Client: The target is a DUF3775 domain-containing protein from Bacillota: MLLLRSDKMIKDVEGRIEIFRDIIKLAEKRRKLVESNREYTKENDTLKNYVDNLSFEDVKVLQTVMYLGRDREYDENLSSSEIYKEVRKSFDMQGWDSKEIEAHQMTGKVPLDQYLNSGLEILEINWEK

The starting minibinder is: MKISEEAIQRFLFRLQHRLEEAREKREENKKKGKKPTKKERILDILIIALDIVDIFFDVFRDFLSPEDKRILIAIEKILRILISAVQS

Predicted complex (target, then binder):
Amino acid sequence: MLLLRSDKMIKDVEGRIEIFRDIIKLAEKRRKLVESNREYTKENDTLKNYVDNLSFEDVKVLQTVMYLGRDREYDENLSSSEIYKEVRKSFDMQGWDSKEIEAHQMTGKVPLDQYLNSGLEILEINWEK
Amino acid sequence: MKISEEAIQRFLFRLQHRLEEAREKREENKKKGKKPTKKERILDILIIALDIVDIFFDVFRDFLSPEDKRILIAIEKILRILISAVQS
């Protein structure tokens, strides 16, 4: 007898790998300009426009992974699925701001690419391949 | 670890840029004849406060102890809760 198991939390991230890849590349380009004291208005607008076209659920998944990667506050004894679920539950219970405010907060972080990379590393998800 | 003058200048540059962005949004709304409500004014202040905390975190993260980081994260969570409460 096969037991059906839904691993929806992992599917939420893995189903969005192209979005993560696109944002990480856009954010990395912007970050390198900012860190080199160069003009970055175009790159900033490109990243913000990309995120503005996402769904609210896309933004929630991104924010969950981003804060996981920035804060690195998780139980190392949990599986990747359980880690994601715990962080997502915390935000779901706290309540989300509007999509506009969440997108603003996310794209306002210059190291966004590093935070997303760090979060995907904790979840053991390879976005480059 | 000692905070560098370069980090201070990056923080001030980011802060100035963020405050200029807020000023430009207010000017744009004035051109459209839009008056902010009390709720919108409070929300704007809270969002700017949160952005400043995030800029501080982003620029100074390599200089912060684990305890300092936990305090900033707690402040950020409080501001997010306040923003959510104002929106509802």
């Amino acid at each position: 007898m096969l037991l059906l198991r839904s691993d929806k939390m992992i599917k939420d991230v893995e189903g969005r790998i192209e979005i993560f890849r696109d944002i990480i590349k856009l954010a990395e380009k912007r970050r390198k300009l900012v860190e080199s004291n160069r003009e970055y208005t175009k790159e900033n607008d490109t990243l913000k426009n990309y995120v503005d076209n996402l769904s609210f659920e896309d933004v929630k998944v991104l924010q969950t992974v981003m804060y996981l990667g920035r804060d690195r506050e998780y139980d190392e004894n949990l599986s990747s699925s359980e880690i994601y679920k715990e962080v997502r539950k915390s935000f779901d219970m706290q309540g989300w701001d509007s999509k506009e405010i969440e997108a603003h907060q996310m794209t306002g972080k210059v190291p966004l690419d590093q935070y997303l990379n760090s979060g995907l590393e904790i979840l053991e998800i390879n976005w480059e391949k | 670890m000692k905070i560098s003058e370069e980090a201070i200048q990056r923080f001030l540059f980011r802060l100035q840029h963020r405050l200029e962005e807020a000023r430009e949004k207010r000017e744009e709304n004035k051109k459209k004849g839009k008056k902010p409500t009390k709720k919108e004014r409070i929300l704007d202040i809270l969002i700017i406060a949160l952005d400043i905390v995030d800029i501080f975190f982003d620029v100074f993260r390599d200089f912060l102890s684990p305890e300092d980081k936990r305090i900033l994260i707690a402040i950020e969570k409080i501001l997010r809760i306040l923003i959510s409460a104002v929106q509802s």

Consultant: Every structure and binding effect discussed here is computed, and none is measured.

Client: What does D58H/R70E/E76S/R80I do to the binder?

Consultant: Predicted binding is far weaker. In the starting design, our reference, D58 on helix 2 hydrogen-bonds to the target's Y115. On helix 3, E76 and R80 form salt bridges with the target's R70 and E102, respectively, while the binder's own R70 hardly participates. Losing these charge pairings could explain the drop, but the mutant has no reliable docked position, so the cause is uncertain.

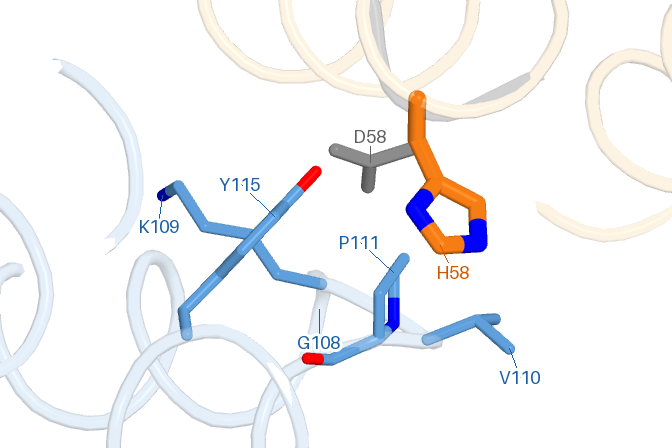
D58H near target K109, P111 and Y115, with the designs superimposed; close-ups show old side chains in gray, new ones in orange and target residues in blue. In every panel, a dashed line is a polar contact in that particular model; the description keeps to bonds found in a majority of the models.

Client: How about R18T/I47L/L50Y/R80F?

Consultant: Computed binding goes down. On helix 2, Y50 adds hydrogen bonds to the target's Y67 and K109, but L47 only grazes target I101, where isoleucine rests firmly. F80 lies against target Q94 and D97, giving up arginine's links to E102 and Q105. Those losses may outweigh the tyrosine's gains. Binder position 18 makes little contact either way.

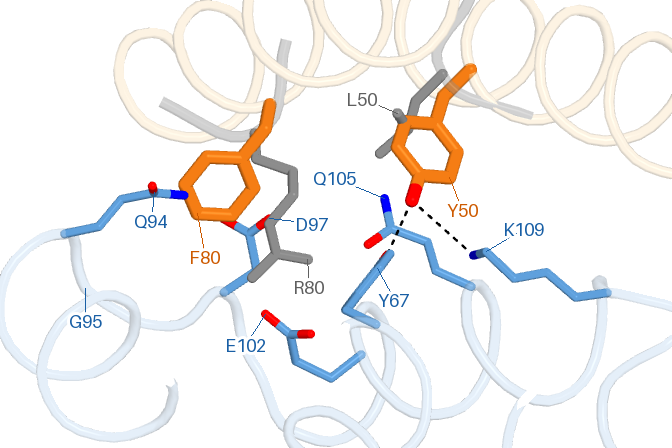
R80F and L50Y with target Y67, Q94, D97, E102, Q105 and K109.

Client: And D58N/I83L?

Consultant: The modelled interface deteriorates sharply. L83 keeps isoleucine's contacts with target D97 and I101, whereas N58 loses both the hydrogen bond to target Y115 and the contact with K109. Binder R14 also lets go of the target's G108 backbone. I suspect the missing negative charge at 58, since asparagine is nearly the same shape as aspartate, though the substitutions are not separated.

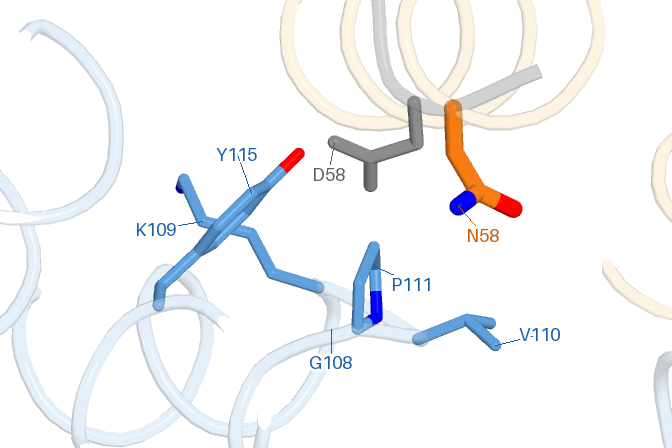
D58N beside target G108, K109, V110, P111 and Y115.

Client: What happens with R18Q/L43Q/R80K/I83P?

Consultant: This mutant is predicted to be very damaging. The binder shifts, and K80, although still positive, ends up near the target's like-charged K48 instead of pairing with E102. P83 abandons the contact with target I101, and proline may also distort helix 3. Neither Q18 nor Q43 holds on to the target.

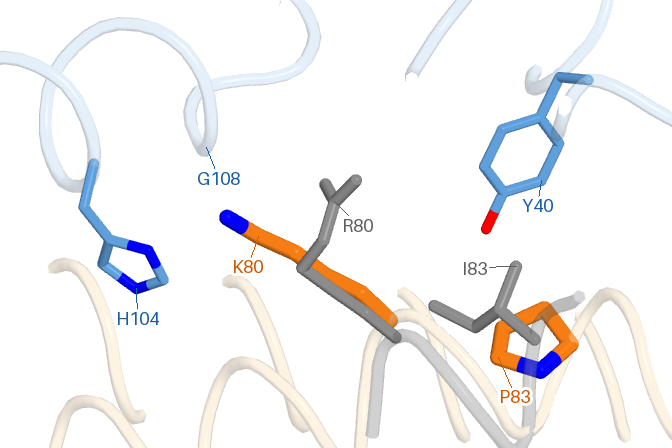
R80K and I83P with target Y40, H104 and G108, the designs superimposed.

Client: What do the predictions say about R10I/S84R?

Consultant: Predicted binding is stronger, and this becomes the reference. S84 meets target D97 through a backbone hydrogen bond, while the much longer arginine can donate hydrogen bonds to the backbone of Q94 and G95. On helix 1, I10 brushes target E35, where arginine has no lasting contact, and binder F13 gains contact with target V34. Either site could supply the benefit.

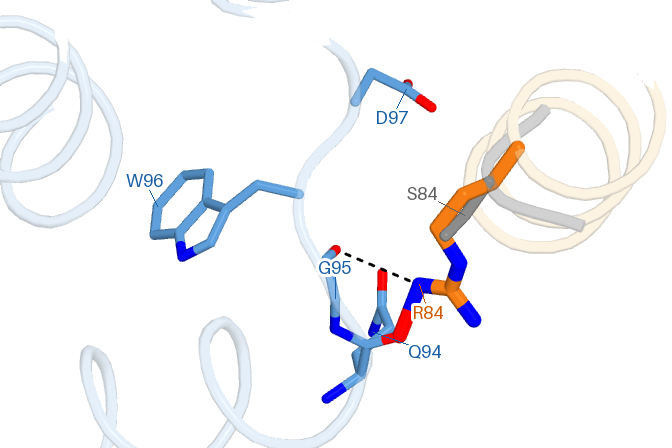
S84R beside target Q94, G95, W96 and D97.

Client: How does F13D/R18Q/I83K/R84K compare with that?

Consultant: Computed binding goes down steeply. The F13 ring lies against target V34, N37 and Y40, and a small, charged aspartate retains none of this. K83 gains a salt bridge to target D97 but gives up the nonpolar contact with I101. K84 loses arginine's hydrogen bonds, and Q18 changes little. The new charge pair apparently cannot repay the combined losses.

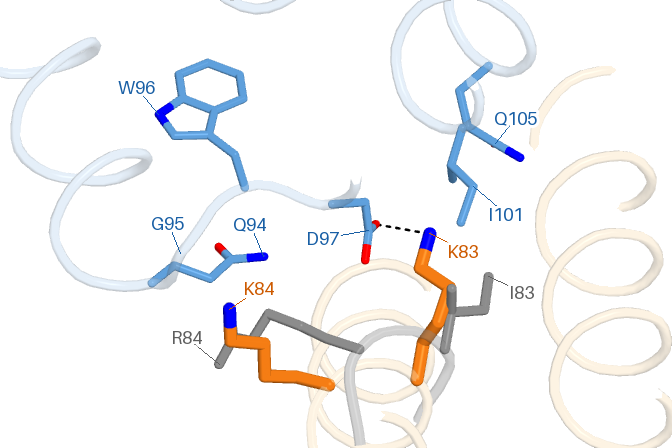
R84K and I83K with target Q94, G95, W96, D97 and I101.

Client: What about F13Y/D54H/R61Y/E76A?

Consultant: It is predicted to diminish binding greatly. In the reference, binder D54 bridges to target R70 and K109, and E76 also pairs with that arginine. Neutralizing both plausibly leaves this positive patch without partners. The mutant also replaces R61, which hydrogen-bonds to target Q114, and adds a hydroxyl to F13. No dependable placement emerges, so the new contacts are unknown.

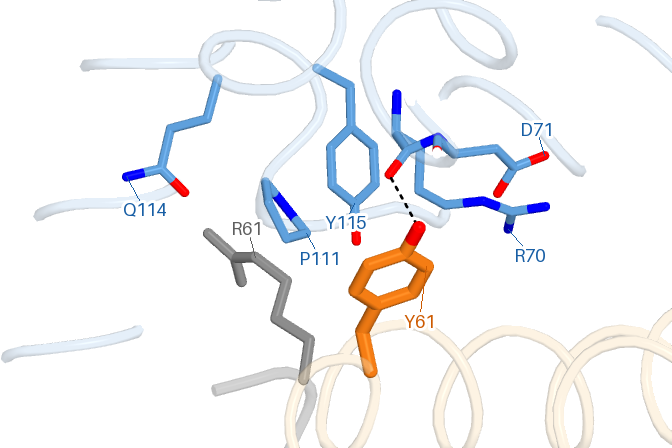
R61Y with target R70, D71, P111, Q114 and Y115.

Client: And keeping the charges, with E21D/D51E?

Consultant: Predicted binding is much weaker. D21 loses only a faint touch on target N44, and E51 still hydrogen-bonds to and rests against target H104. Elsewhere, binder R80 loses its hydrogen bond to target Q105. The longer glutamate may fit awkwardly, but the contacts do not explain so large a drop.

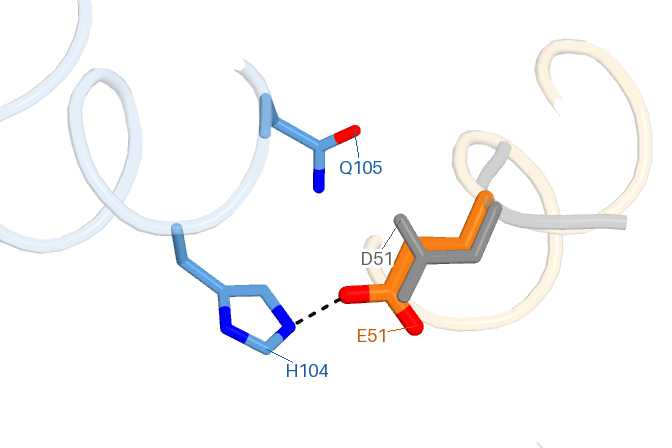
D51E beside target H104 and Q105.

Client: How does I83F/R84Y fare?

Consultant: The pair is predicted to be tolerated, with no clear change, so the reference stays. F83 keeps the nonpolar contact with target I101. Y84 trades hydrogen bonds to the target backbone for one to E102 and spreads along the loop from G95 to S98. Binder F13 loses its contacts, so gains and losses may cancel. This end of helix 3 seems to have room for aromatic rings.

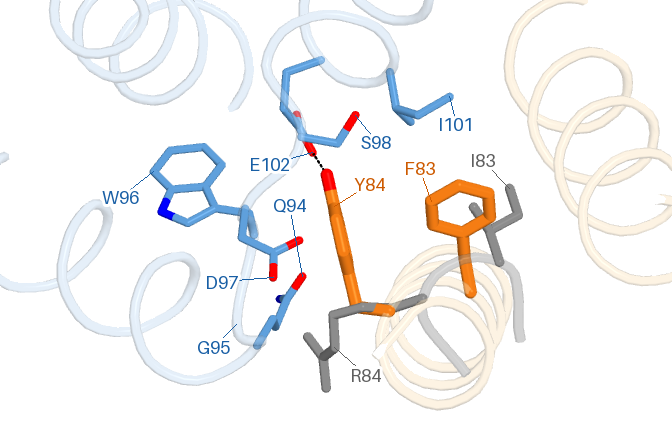
R84Y and I83F along target G95, W96, D97, S98, I101 and E102.

Client: What is the effect of E21D/I47L/R80G/I83S?

Consultant: The modelled interface deteriorates. Glycine removes R80's salt bridge to target E102 and its hydrogen bonds to Y67 and Q105. Target I101 loses binder cover from two helices, as S83 falls away and L47 only skims it. D21 makes no steady contact, and the binder settles differently. Both polar and nonpolar losses probably contribute.

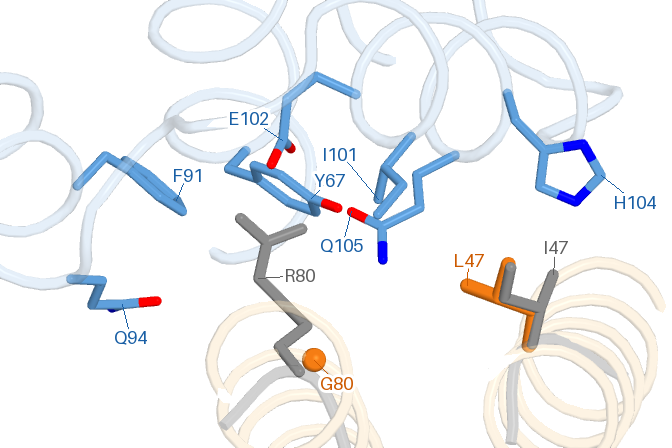
R80G and I47L with target Y67, I101, E102 and Q105.

Client: And D58A/R84V?

Consultant: Computed binding goes down. A58 still touches target P111 but cannot hydrogen-bond to Y115. V84 rests on target D97 without arginine's reach to the Q94 and G95 backbone, and binder F13 loses its contacts. As with asparagine at 58, losing the Y115 bond accompanies a decline, which suggests that touching P111 is not enough.

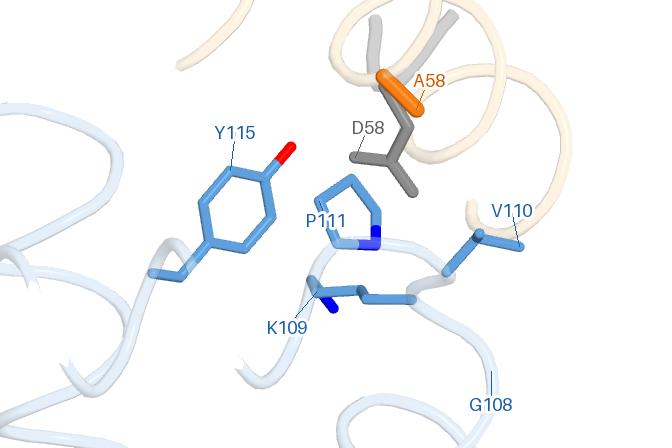
D58A beside target K109, V110, P111 and Y115.

Client: What comes of F13V/I47L/D54I/D58S?

Consultant: These substitutions are predicted to be severely damaging. Helix 2 gives up the aspartates serving target R70, K109 and Y115, and I54 would present a nonpolar group to a charged patch. V13 removes the ring beside target Y40, and L47 reshapes a partner of I101. The binding arrangement is too uncertain to read, so this reasoning rests on the reference's contacts.

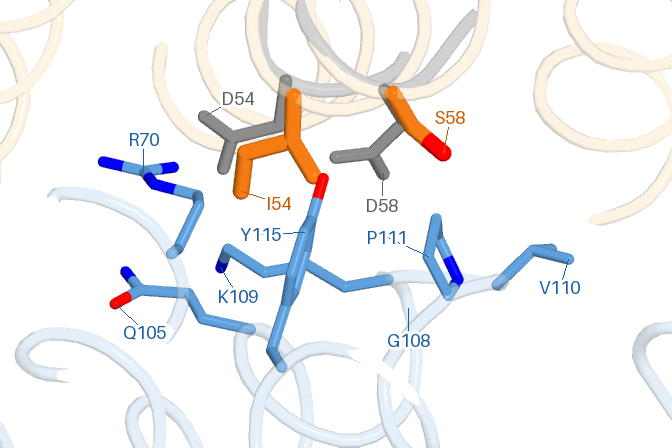
D58S and D54I with target R70, K109, P111 and Y115, the designs superimposed.

Client: How about R61Q/R84P?

Consultant: Predicted binding is essentially unchanged, and the reference stands. Q61 hydrogen-bonds to target Y115 in place of arginine's bond to Q114, so a neutral polar side chain can apparently serve. P84 makes only a glancing contact with target D97, and binder I47 and Q87 leave I101, while F13 gains target R38. Proline may matter less so near the helix end. The result also suggests that R84's hydrogen bonds are dispensable.

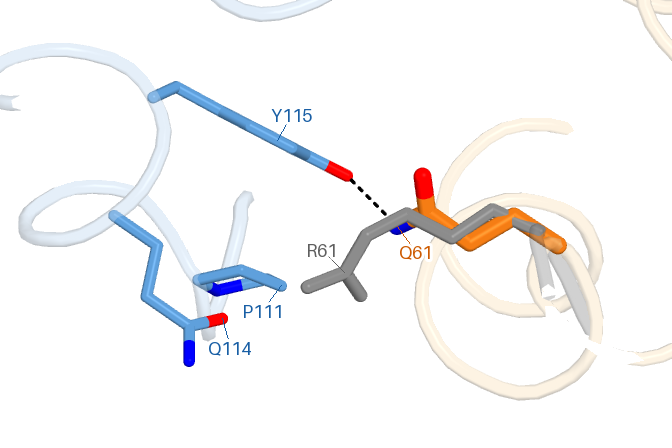
R61Q beside target P111, Q114 and Y115.

Client: What does R18I/L43Y/D51E/Q87T do?

Consultant: The modelled interface deteriorates badly. Y43 reaches target I101, but binder I47 loses that contact, and neither T87 nor I18 engages the target. E51 keeps the hydrogen bond to target H104 without aspartate's close fit, and binder D54 loses its bridge to target R70. Both D51E mutants fare poorly, hinting that length matters here, though each carries other substitutions.

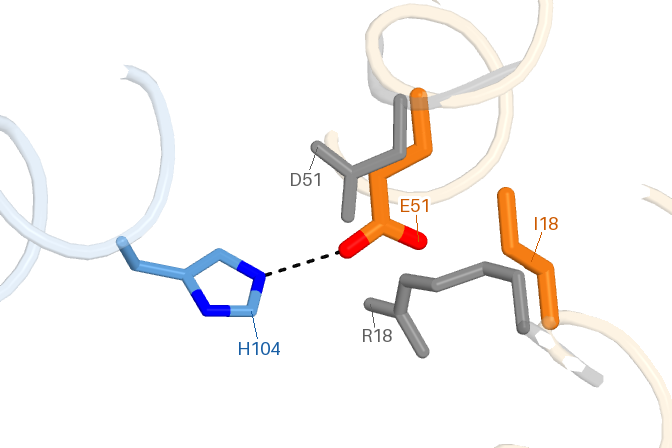
D51E and R18I with target H104.

Client: And Q9K/I10L/Q16N/F57Y?

Consultant: This mutant is predicted to boost binding and becomes the reference. L10 nestles against target V34 and E35, where isoleucine only brushes E35. Y57 lies on target R70 just as phenylalanine does, K9 and N16 have no regular target partners, and binder R84 adds contact with target W96. Leucine branches farther from the backbone than isoleucine, so better reach is a plausible, though unisolated, explanation.

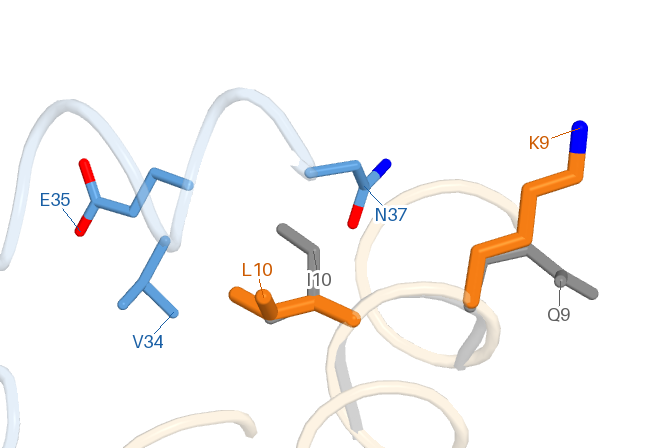
I10L and Q9K near target V34, E35 and N37.

Client: What about R14E/E76T?

Consultant: Computed binding goes down a long way. E14 cannot donate arginine's hydrogen bond to the target's G108 backbone, and bonds to the V110 backbone instead. T76 loses the salt bridge to target R70. The binder moves, with D58 taking up that arginine and leaving P111, and L10 leaving target E35. The original pairings probably help hold the helices in position.

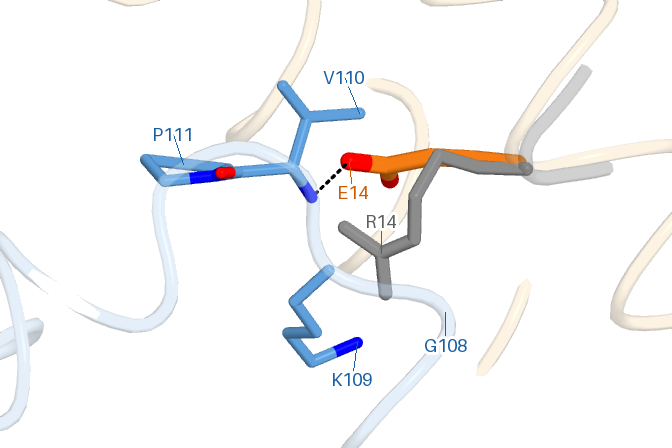
R14E with target G108, K109, V110 and P111, the designs superimposed.

Client: Which design is best overall?

Consultant: The one carrying Q9K/R10L/Q16N/F57Y/S84R relative to the start. Its predicted binding is stronger than the starting design's, and its interface is modelled with confidence.

Its sequence is: MKISEEAIKLFLFRLNHRLEEAREKREENKKKGKKPTKKERILDILIIALDIVDIFYDVFRDFLSPEDKRILIAIEKILRILIRAVQS

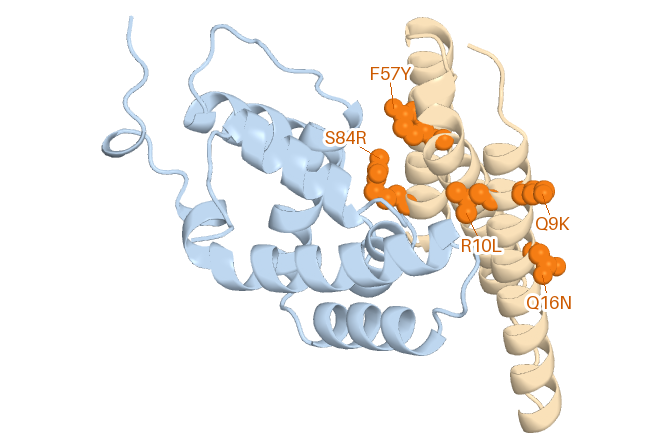
The final complex, with the target in pale blue, the binder in pale orange and side chains that differ from the start as orange spheres.

Client: So what does this target want from a binder?

Consultant: The predictions favor a precise polar core, although combined substitutions leave individual roles inferred. That means acidic binder residues at 54 and 76 facing target R70, with D54 also serving K109, and short aspartates at 51 and 58 for target H104 and Y115. They favor arginine at 80 for target E102 and Q105, and at 14 for the G108 backbone.

Around that core, they favor nonpolar packing: binder L10 and F13 on the surface around target V34, isoleucine at 47 and a bulky nonpolar residue at 83 on target I101, and an aromatic ring at 57 over target R70. Binder positions 61 and 84 appear more forgiving. Avoid neutralizing the core acids, lengthening D51, replacing R14 or R80, or putting small or charged residues at 13 and 83. An added contact, or a matching charge alone, does not ensure stronger predicted binding.